Designing a minibinder for a Streptomyces SH3b domain

A tyrosine, with its broad ring and hydrogen-bonding hydroxyl, sits on a helix of our target, an SH3b domain-containing protein from Streptomyces. The binding site spans this helix and neighboring strands and loops.

Target sequence: MAVFTLQPTTTSFGAAYTNVNRIVRSLDVPGAAKRAGSWFGTWGTDVNVRSNPTTGSTVLTRLPAGVEVQVSCQEQGGTVVVDPYTNDWWAYLPLYGGYVTNIYLTSPDNQLPGVPLC

The binder has 77 residues and three helices. Its starting sequence: QSPEEDRDELIMLMARLLVSALAHLSEERLREEVIAGVRGLARDNDVEVSDAQMERVERWIDRALAAQRERRRRARQ

Structure prediction before any mutation:
């Protein structure tokens, strides 16, 4: 059994549903479908948004637990290890003007599906 | 892109966002809650969801959970 060493956010179904519905309603239906692959959730608390795709770069802001983010592109950068996870891919968040390590984004792969390279 | 492909992408977005928000649940509970959530979100947004589309969502959930287990395994090596 793996124990998460990150501090995962506990979100009720109702809160999760309401947040996701807000995002879906904010999208234009035809354009929303084209952008559907660019929104991702986060896990953990106080996820850093950084100026460059590396852990040594300036922290621009921190994301609250359970936030949904729009990703425009992804690229390889500094390796992040959060035992037992490792990931060297980073997502660019245009609304924040910065990068988040993919290790904190919910995805089946280290690279985000449907997201182009930067 | 056809309207059917647009709906498919929206349904998959709903699933991805719900998995993220509910990732703390056990795999069995997560699967159940995401499926129910996708159906509810689609209904609330007047989006039809076919049985075939829901099967695709279920397969995607299973793949996402399997990949998470594999990432955990790789990190130990």
């Amino acid at each position: 059994m793996a124990v998460f060493t990150l501090q995962p956010t506990t979100t009720s179904f109702g809160a999760a549903y309401t947040n996701v519905n807000r995002i879906v309603r904010s999208l234009d239906v035809p354009g929303a479908a084209k952008r559907a692959g660019s929104w991702f959730g986060t896990w953990g608390t106080d996820v850093n948004v950084r100026s460059n795709p590396t852990t040594g770069s300036t922290v621009l802001t921190r994301l609250p637990a359970g936030v949904e983010v729009q990703v425009s592109c992804q690229e390889q950068g500094g390796t992040v290890v959060v035992d037992p996870y490792t990931n060297d891919w980073w997502a660019y968040l245009p609304l924040y003007g910065g990068y988040v390590t993919n290790i904190y984004l919910t995805s089946p792969d280290n690279q985000l599906p449907g997201v182009p390279l930067c | 892109q056809s309207p059917e492909e647009d709906r498919d992408e929206l349904i998959m977005l709903m699933a991805r966002l719900l998995v993220s928000a509910l990732a703390h649940l056990s795999e069995e509970r997560l699967r159940e809650e995401v499926i129910a959530g996708v159906r509810g979100l689609a209904r609330d947004n007047d989006v039809e969801v076919s049985d075939a589309q829901m099967e695709r969502v279920e397969r995607w959930i299973d793949r996402a959970l399997a990949a998470q287990r594999e990432r955990r395994r790789r990190a130990r090596q």

Every structure and binding verdict here is a prediction from a computed interface, not a measurement. Each step makes one mutation in the running best, initially the starting design.

Step 1. Does G37Q bring about stronger predicted binding than that of the starting design? Prediction: Yes, stronger binding results. Gly37, in the binder's second helix, only grazes target Phe13 and Tyr17. Glutamine hydrogen-bonds to their backbones and rests against Tyr17, so its reach and polar tip probably help. Binder Arg16, Leu18 and Leu25 also gain contacts. G37Q is carried forward.

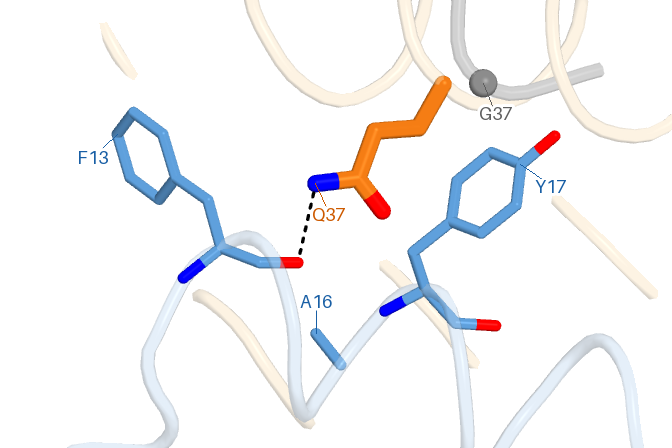
G37Q beside target Phe13, Ala16 and Tyr17, with the old side chain gray, the new one orange and target residues blue. Dashes in these pictures mark polar contacts in a single prediction; the text goes by what most predictions agree on, which may be fewer bonds.

Step 2. Would you expect the L41S variant to bind less or more avidly than the running best? Prediction: Far less avidly. Leu41, in the binder's second helix, lies against target Tyr17, Val20 and Asn21, and its backbone hydrogen-bonds to Tyr17. With serine, no reliable binding arrangement emerges, probably because a small polar group cannot cover this largely hydrophobic patch.

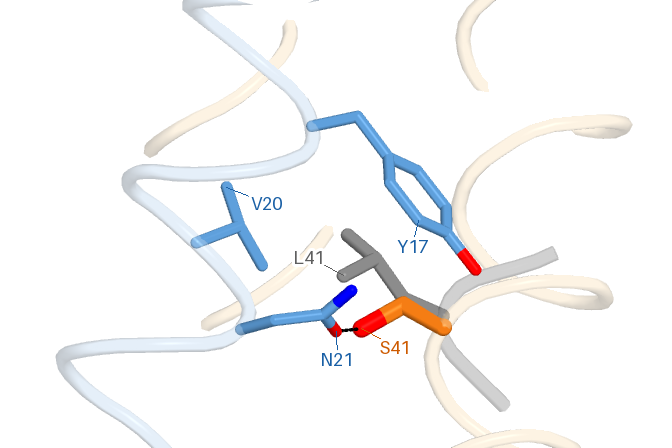
L41S with target Tyr17, Val20 and Asn21.

Step 3. Is predicted binding better after L41I, or not? Prediction: Not better; about the same. Isoleucine keeps leucine's contacts and adds target Val24, while binder Asp6 gains hydrogen bonds to the backbones of target Gly31 and Ala33. These extras bring no clear benefit, but the patch seems to accept either aliphatic shape. Leu41 stays.

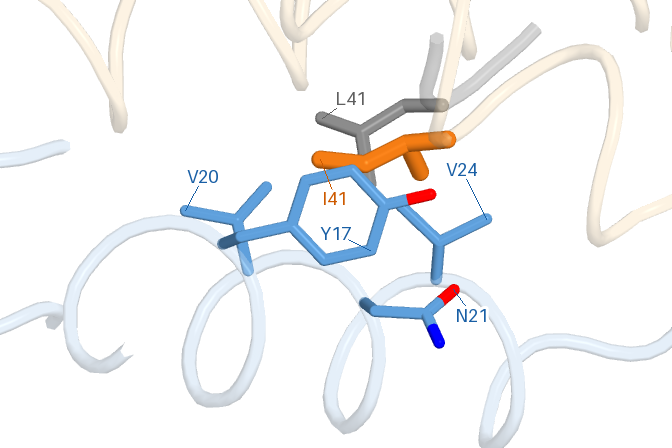
L41I with target Tyr17, Val20, Asn21 and Val24.

Step 4. What does L13E do to the predicted strength of the complex? Prediction: Weakens it greatly. Leu13, in the binder's first helix, nestles against target Ala36 and Trp39. The glutamate variant cannot be placed on the target with confidence. Shielding a charge from water against these nonpolar side chains is probably costly.

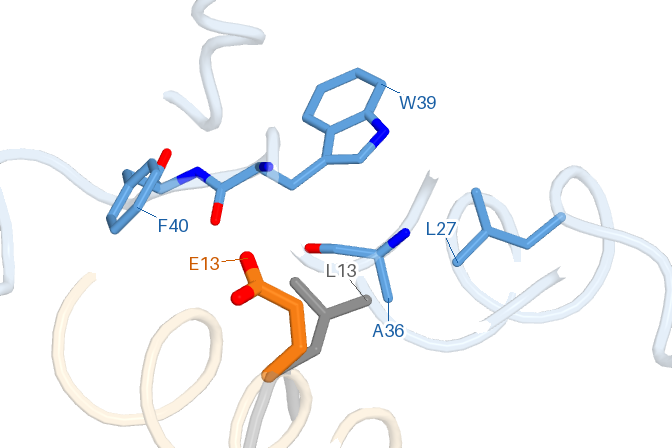
L13E laid onto the earlier design's pose, near target Leu27, Ala36, Trp39 and Phe40.

Step 5. How does A21G alter the modeled interaction between binder and target? Prediction: The interaction is enhanced. Ala21, in the binder's first helix, presses against target Ala16, whereas glycine only brushes Ala16 and Gly66. Binder Ser20 gains contact with target Gly66, but Ser20 and Gln37 each lose a hydrogen bond, and binder His24 leaves target Thr10. Removing the methyl may ease a tight fit, though the contacts do not explain the gain. A21G joins G37Q in the running best.

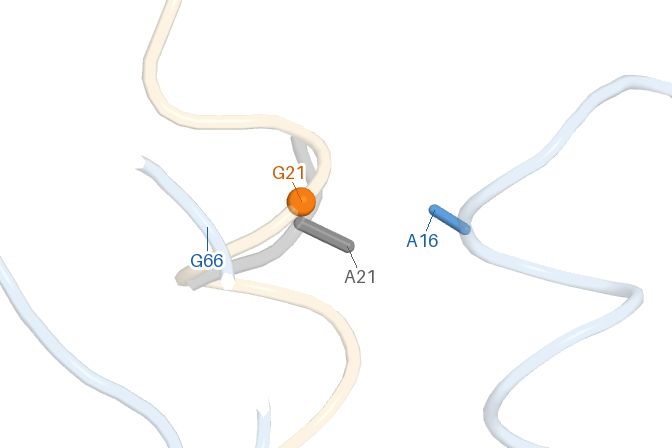
A21G with target Ala16 and Gly66.

Step 6. True or false: would the L41F variant be expected to outperform the running best? Prediction: False, it would underperform badly. Leucine's fit against target Tyr17, Val20 and Asn21 gives way to a model with no dependable placement. Taken with serine and isoleucine, this suggests that being hydrophobic is not enough: the ring is probably too bulky.

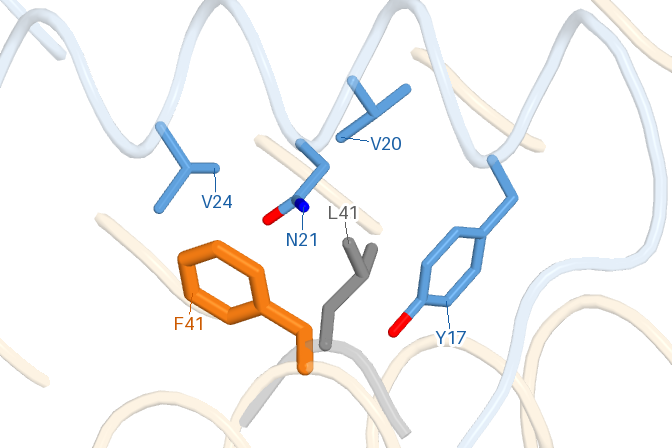
L41F laid onto the earlier design's pose, near target Tyr17, Val20, Asn21 and Val24.

Step 7. Does L18V bring about stronger predicted binding than that of the running best? Prediction: No, binding weakens sharply. From the binder's first helix, Leu18 spans target Ala16 and Val20. Valine reaches only Val20, and binder Leu22 also loses Ala16. The shorter side chain probably leaves a gap against the target's helix.

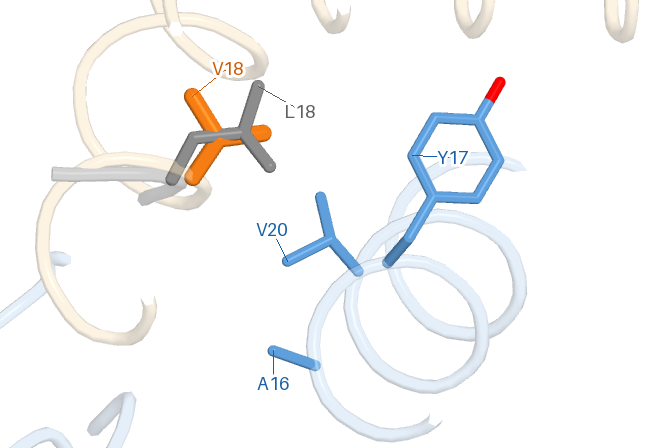
L18V with target Ala16, Tyr17 and Val20.

Step 8. Would you expect the L13Q variant to bind less or more avidly than the running best? Prediction: Much less avidly. Binder Leu13 leans on target Trp39, and with glutamine the binder's position becomes uncertain. Since glutamine is neutral, charge alone is unlikely to explain the glutamate result. This spot appears to need a nonpolar side chain.

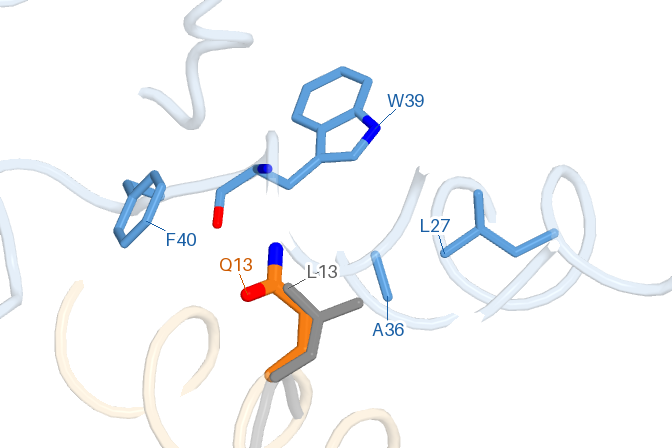
L13Q laid onto the earlier design's pose, near target Leu27, Ala36, Trp39 and Phe40.

Step 9. Is predicted binding better after A67L, or not? Prediction: No, it's worse. Ala67, in the binder's third helix, touches target Tyr85 and hydrogen-bonds to it through the backbone. Leucine keeps touching Tyr85 and reaches Pro108, but the hydrogen bond disappears. The added bulk may hold the backbone away from its partner.

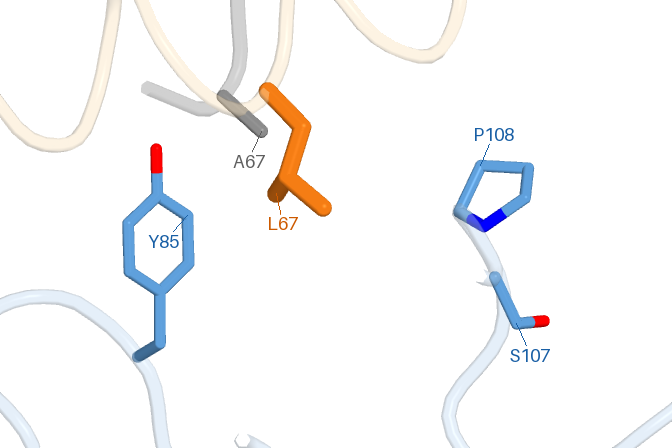
A67L with target Tyr85, Ser107 and Pro108.

Step 10. What does S20H do to the predicted strength of the complex? Prediction: Weakens it considerably. Ser20, in the binder's first helix, tucks against target Gly41, Thr42 and Gly66. Histidine instead hydrogen-bonds to the backbones of Gly66, Val67 and Glu68, but the binder shifts, and its Arg16 and Val19 lose target Thr106. The ring apparently finds room at the expense of the wider fit.

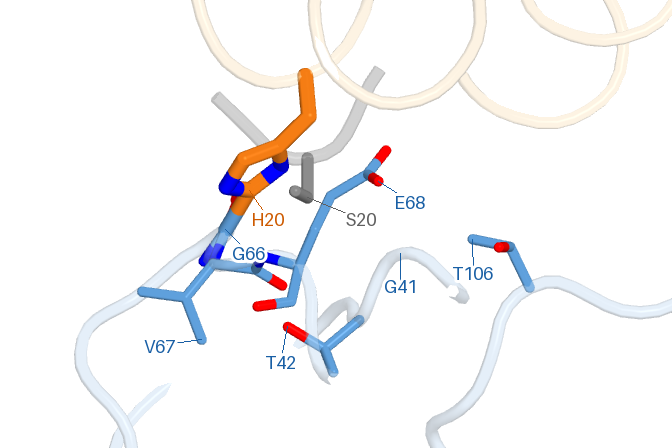
S20H with target Gly41, Thr42, Gly66, Val67, Glu68 and Thr106.

Step 11. How does S20T alter the modeled interaction? Prediction: The interaction is diminished. Like serine, threonine contacts target Gly41 and Gly66, and it hydrogen-bonds to the Thr42 backbone. Binder Arg71 also meets target Val82. These contacts do not account for the decline, but the histidine result supports the idea that even an extra methyl crowds this spot.

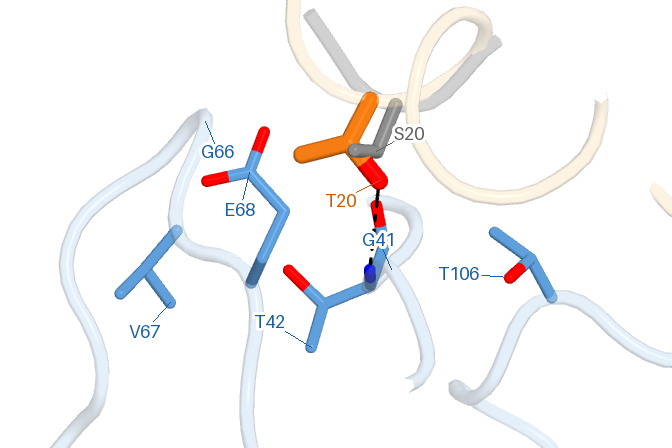
S20T with target Gly41, Thr42, Gly66, Val67, Glu68 and Thr106.

Step 12. True or false: would the L17V variant be expected to outperform the running best? Prediction: False, it would fall far short. Leu17, in the binder's first helix, sits among target Val20, Ile23, Trp39, Phe40 and Glu68. Valine loses Ile23 and Trp39, although binder Met14 picks up Val20. Leucine's length seems necessary to fill this mostly hydrophobic hollow between helix and strands.

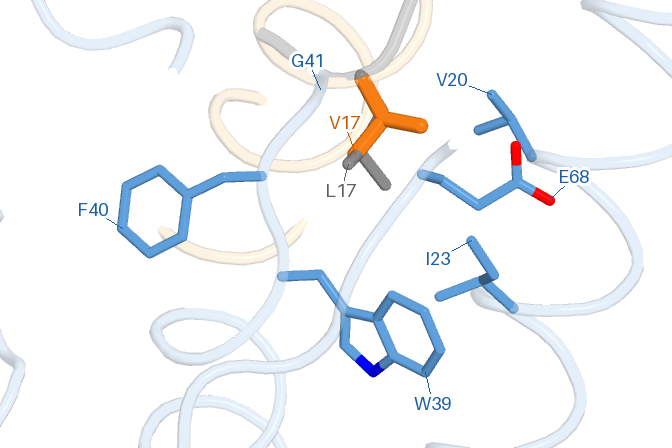
L17V with target Val20, Ile23, Trp39, Phe40, Gly41 and Glu68.

Step 13. Does A66W bring about stronger predicted binding than that of the running best? Prediction: No, binding weakens markedly. Ala66, in the binder's third helix, is only marginally in contact with target Tyr85, and tryptophan finds no consistent partner on the target. So small a contact change leaves the size of the drop unexplained.

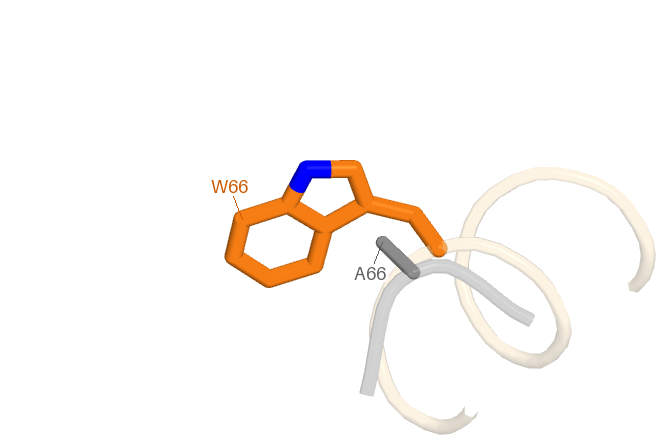
A66W, with no target residue close enough to be drawn.

Step 14. Would you expect the L18F variant to bind less or more avidly than the running best? Prediction: Less avidly. Phenylalanine keeps leucine's contacts with target Ala16 and Val20 and adds Tyr17, but binder Gln37 and Gly40 lose their contacts with that tyrosine. Binder Ser20 trades target Gly66 for a hydrogen bond to Thr42, and binder Arg71 gains target Val82. Where valine seems too short, the ring probably displaces useful neighbors.

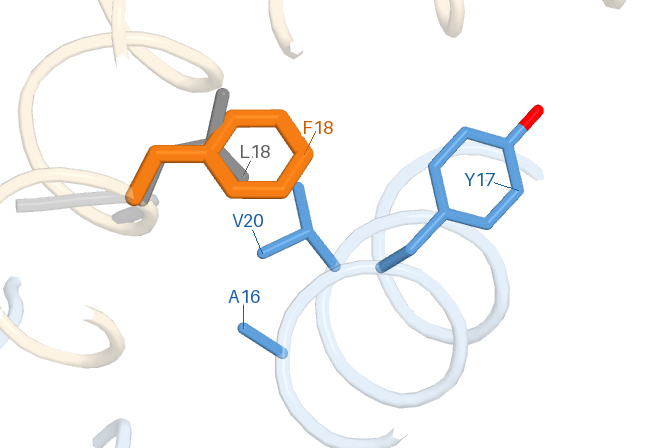
L18F with target Ala16, Tyr17 and Val20.

Step 15. Is predicted binding better after A75G, or not? Prediction: Better, yes, and by a wide margin. Ala75, in the binder's C-terminal tail, has no lasting contact with the target. Glycine forms backbone-to-backbone hydrogen bonds with target Thr45 and Asn48. Lacking a side chain, it can adopt bends that are difficult for alanine, which probably lets the tail settle onto the target. A75G is carried forward.

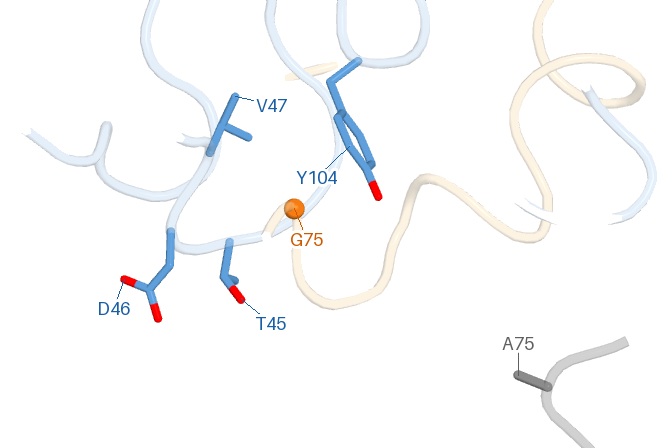
A75G, with the old binder laid onto the new pose, near target Thr45, Asp46, Val47 and Tyr104.

Step 16. What does Q37V do to the predicted strength of the complex? Prediction: Weakens it severely. Binder Gln37 lies along target Phe13 and Tyr17, and the valine variant yields no trustworthy arrangement. Valine is shorter, lacks a polar tip and suits helices less well, any of which might contribute. Gln37 stays.

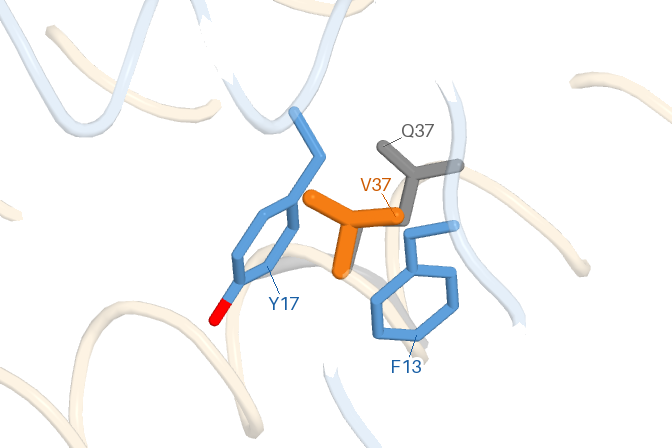
Q37V laid onto the earlier design's pose, near target Phe13 and Tyr17.

The best design overall combines G37Q, A21G and A75G. It has a confidently modeled interface and is predicted to bind far better than the start.

Final sequence: QSPEEDRDELIMLMARLLVSGLAHLSEERLREEVIAQVRGLARDNDVEVSDAQMERVERWIDRALAAQRERRRRGRQ

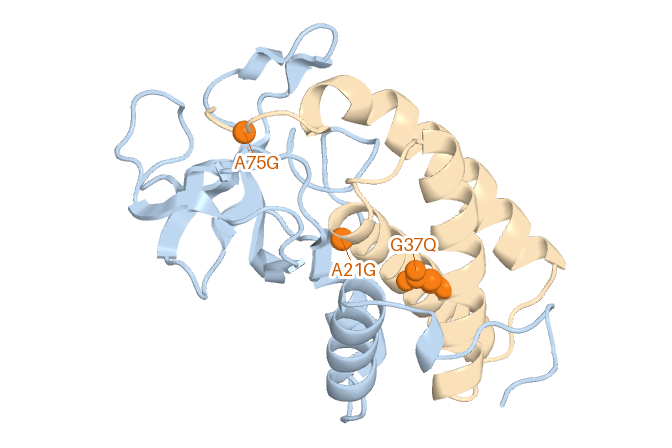
The final complex, with the target pale blue, the binder pale orange and side chains that differ from the start as orange spheres.

What does this target want from a binder? The predictions favor medium-sized aliphatic side chains at the core: binder Leu13 against target Trp39, Leu17 in the hollow beside Ile23 and Trp39, Leu18 across Ala16 and Val20, and leucine or isoleucine at binder position 41 against Tyr17 and Val20. Around that core, they favor binder Gln37 beside target Phe13 and Tyr17, and small residues at binder Ser20, Gly21, Ala66 and Ala67.

They also favor glycine at binder position 75, where the tail pairs with the target's backbone. In the final model, nearby binder Arg71 lies against target Tyr85, Ile103 and Tyr104, and binder Arg76 forms a salt bridge with target Asp46, though neither arginine is tested by mutation.

On the binder, the predictions argue against polar residues at 13 and 41, valine at 17, 18 and 37, phenylalanine at 18 and 41, and extra bulk at 20, 66 and 67. They reward a side chain that fits its space and preserves its neighbors' contacts more than one that simply touches more of the target.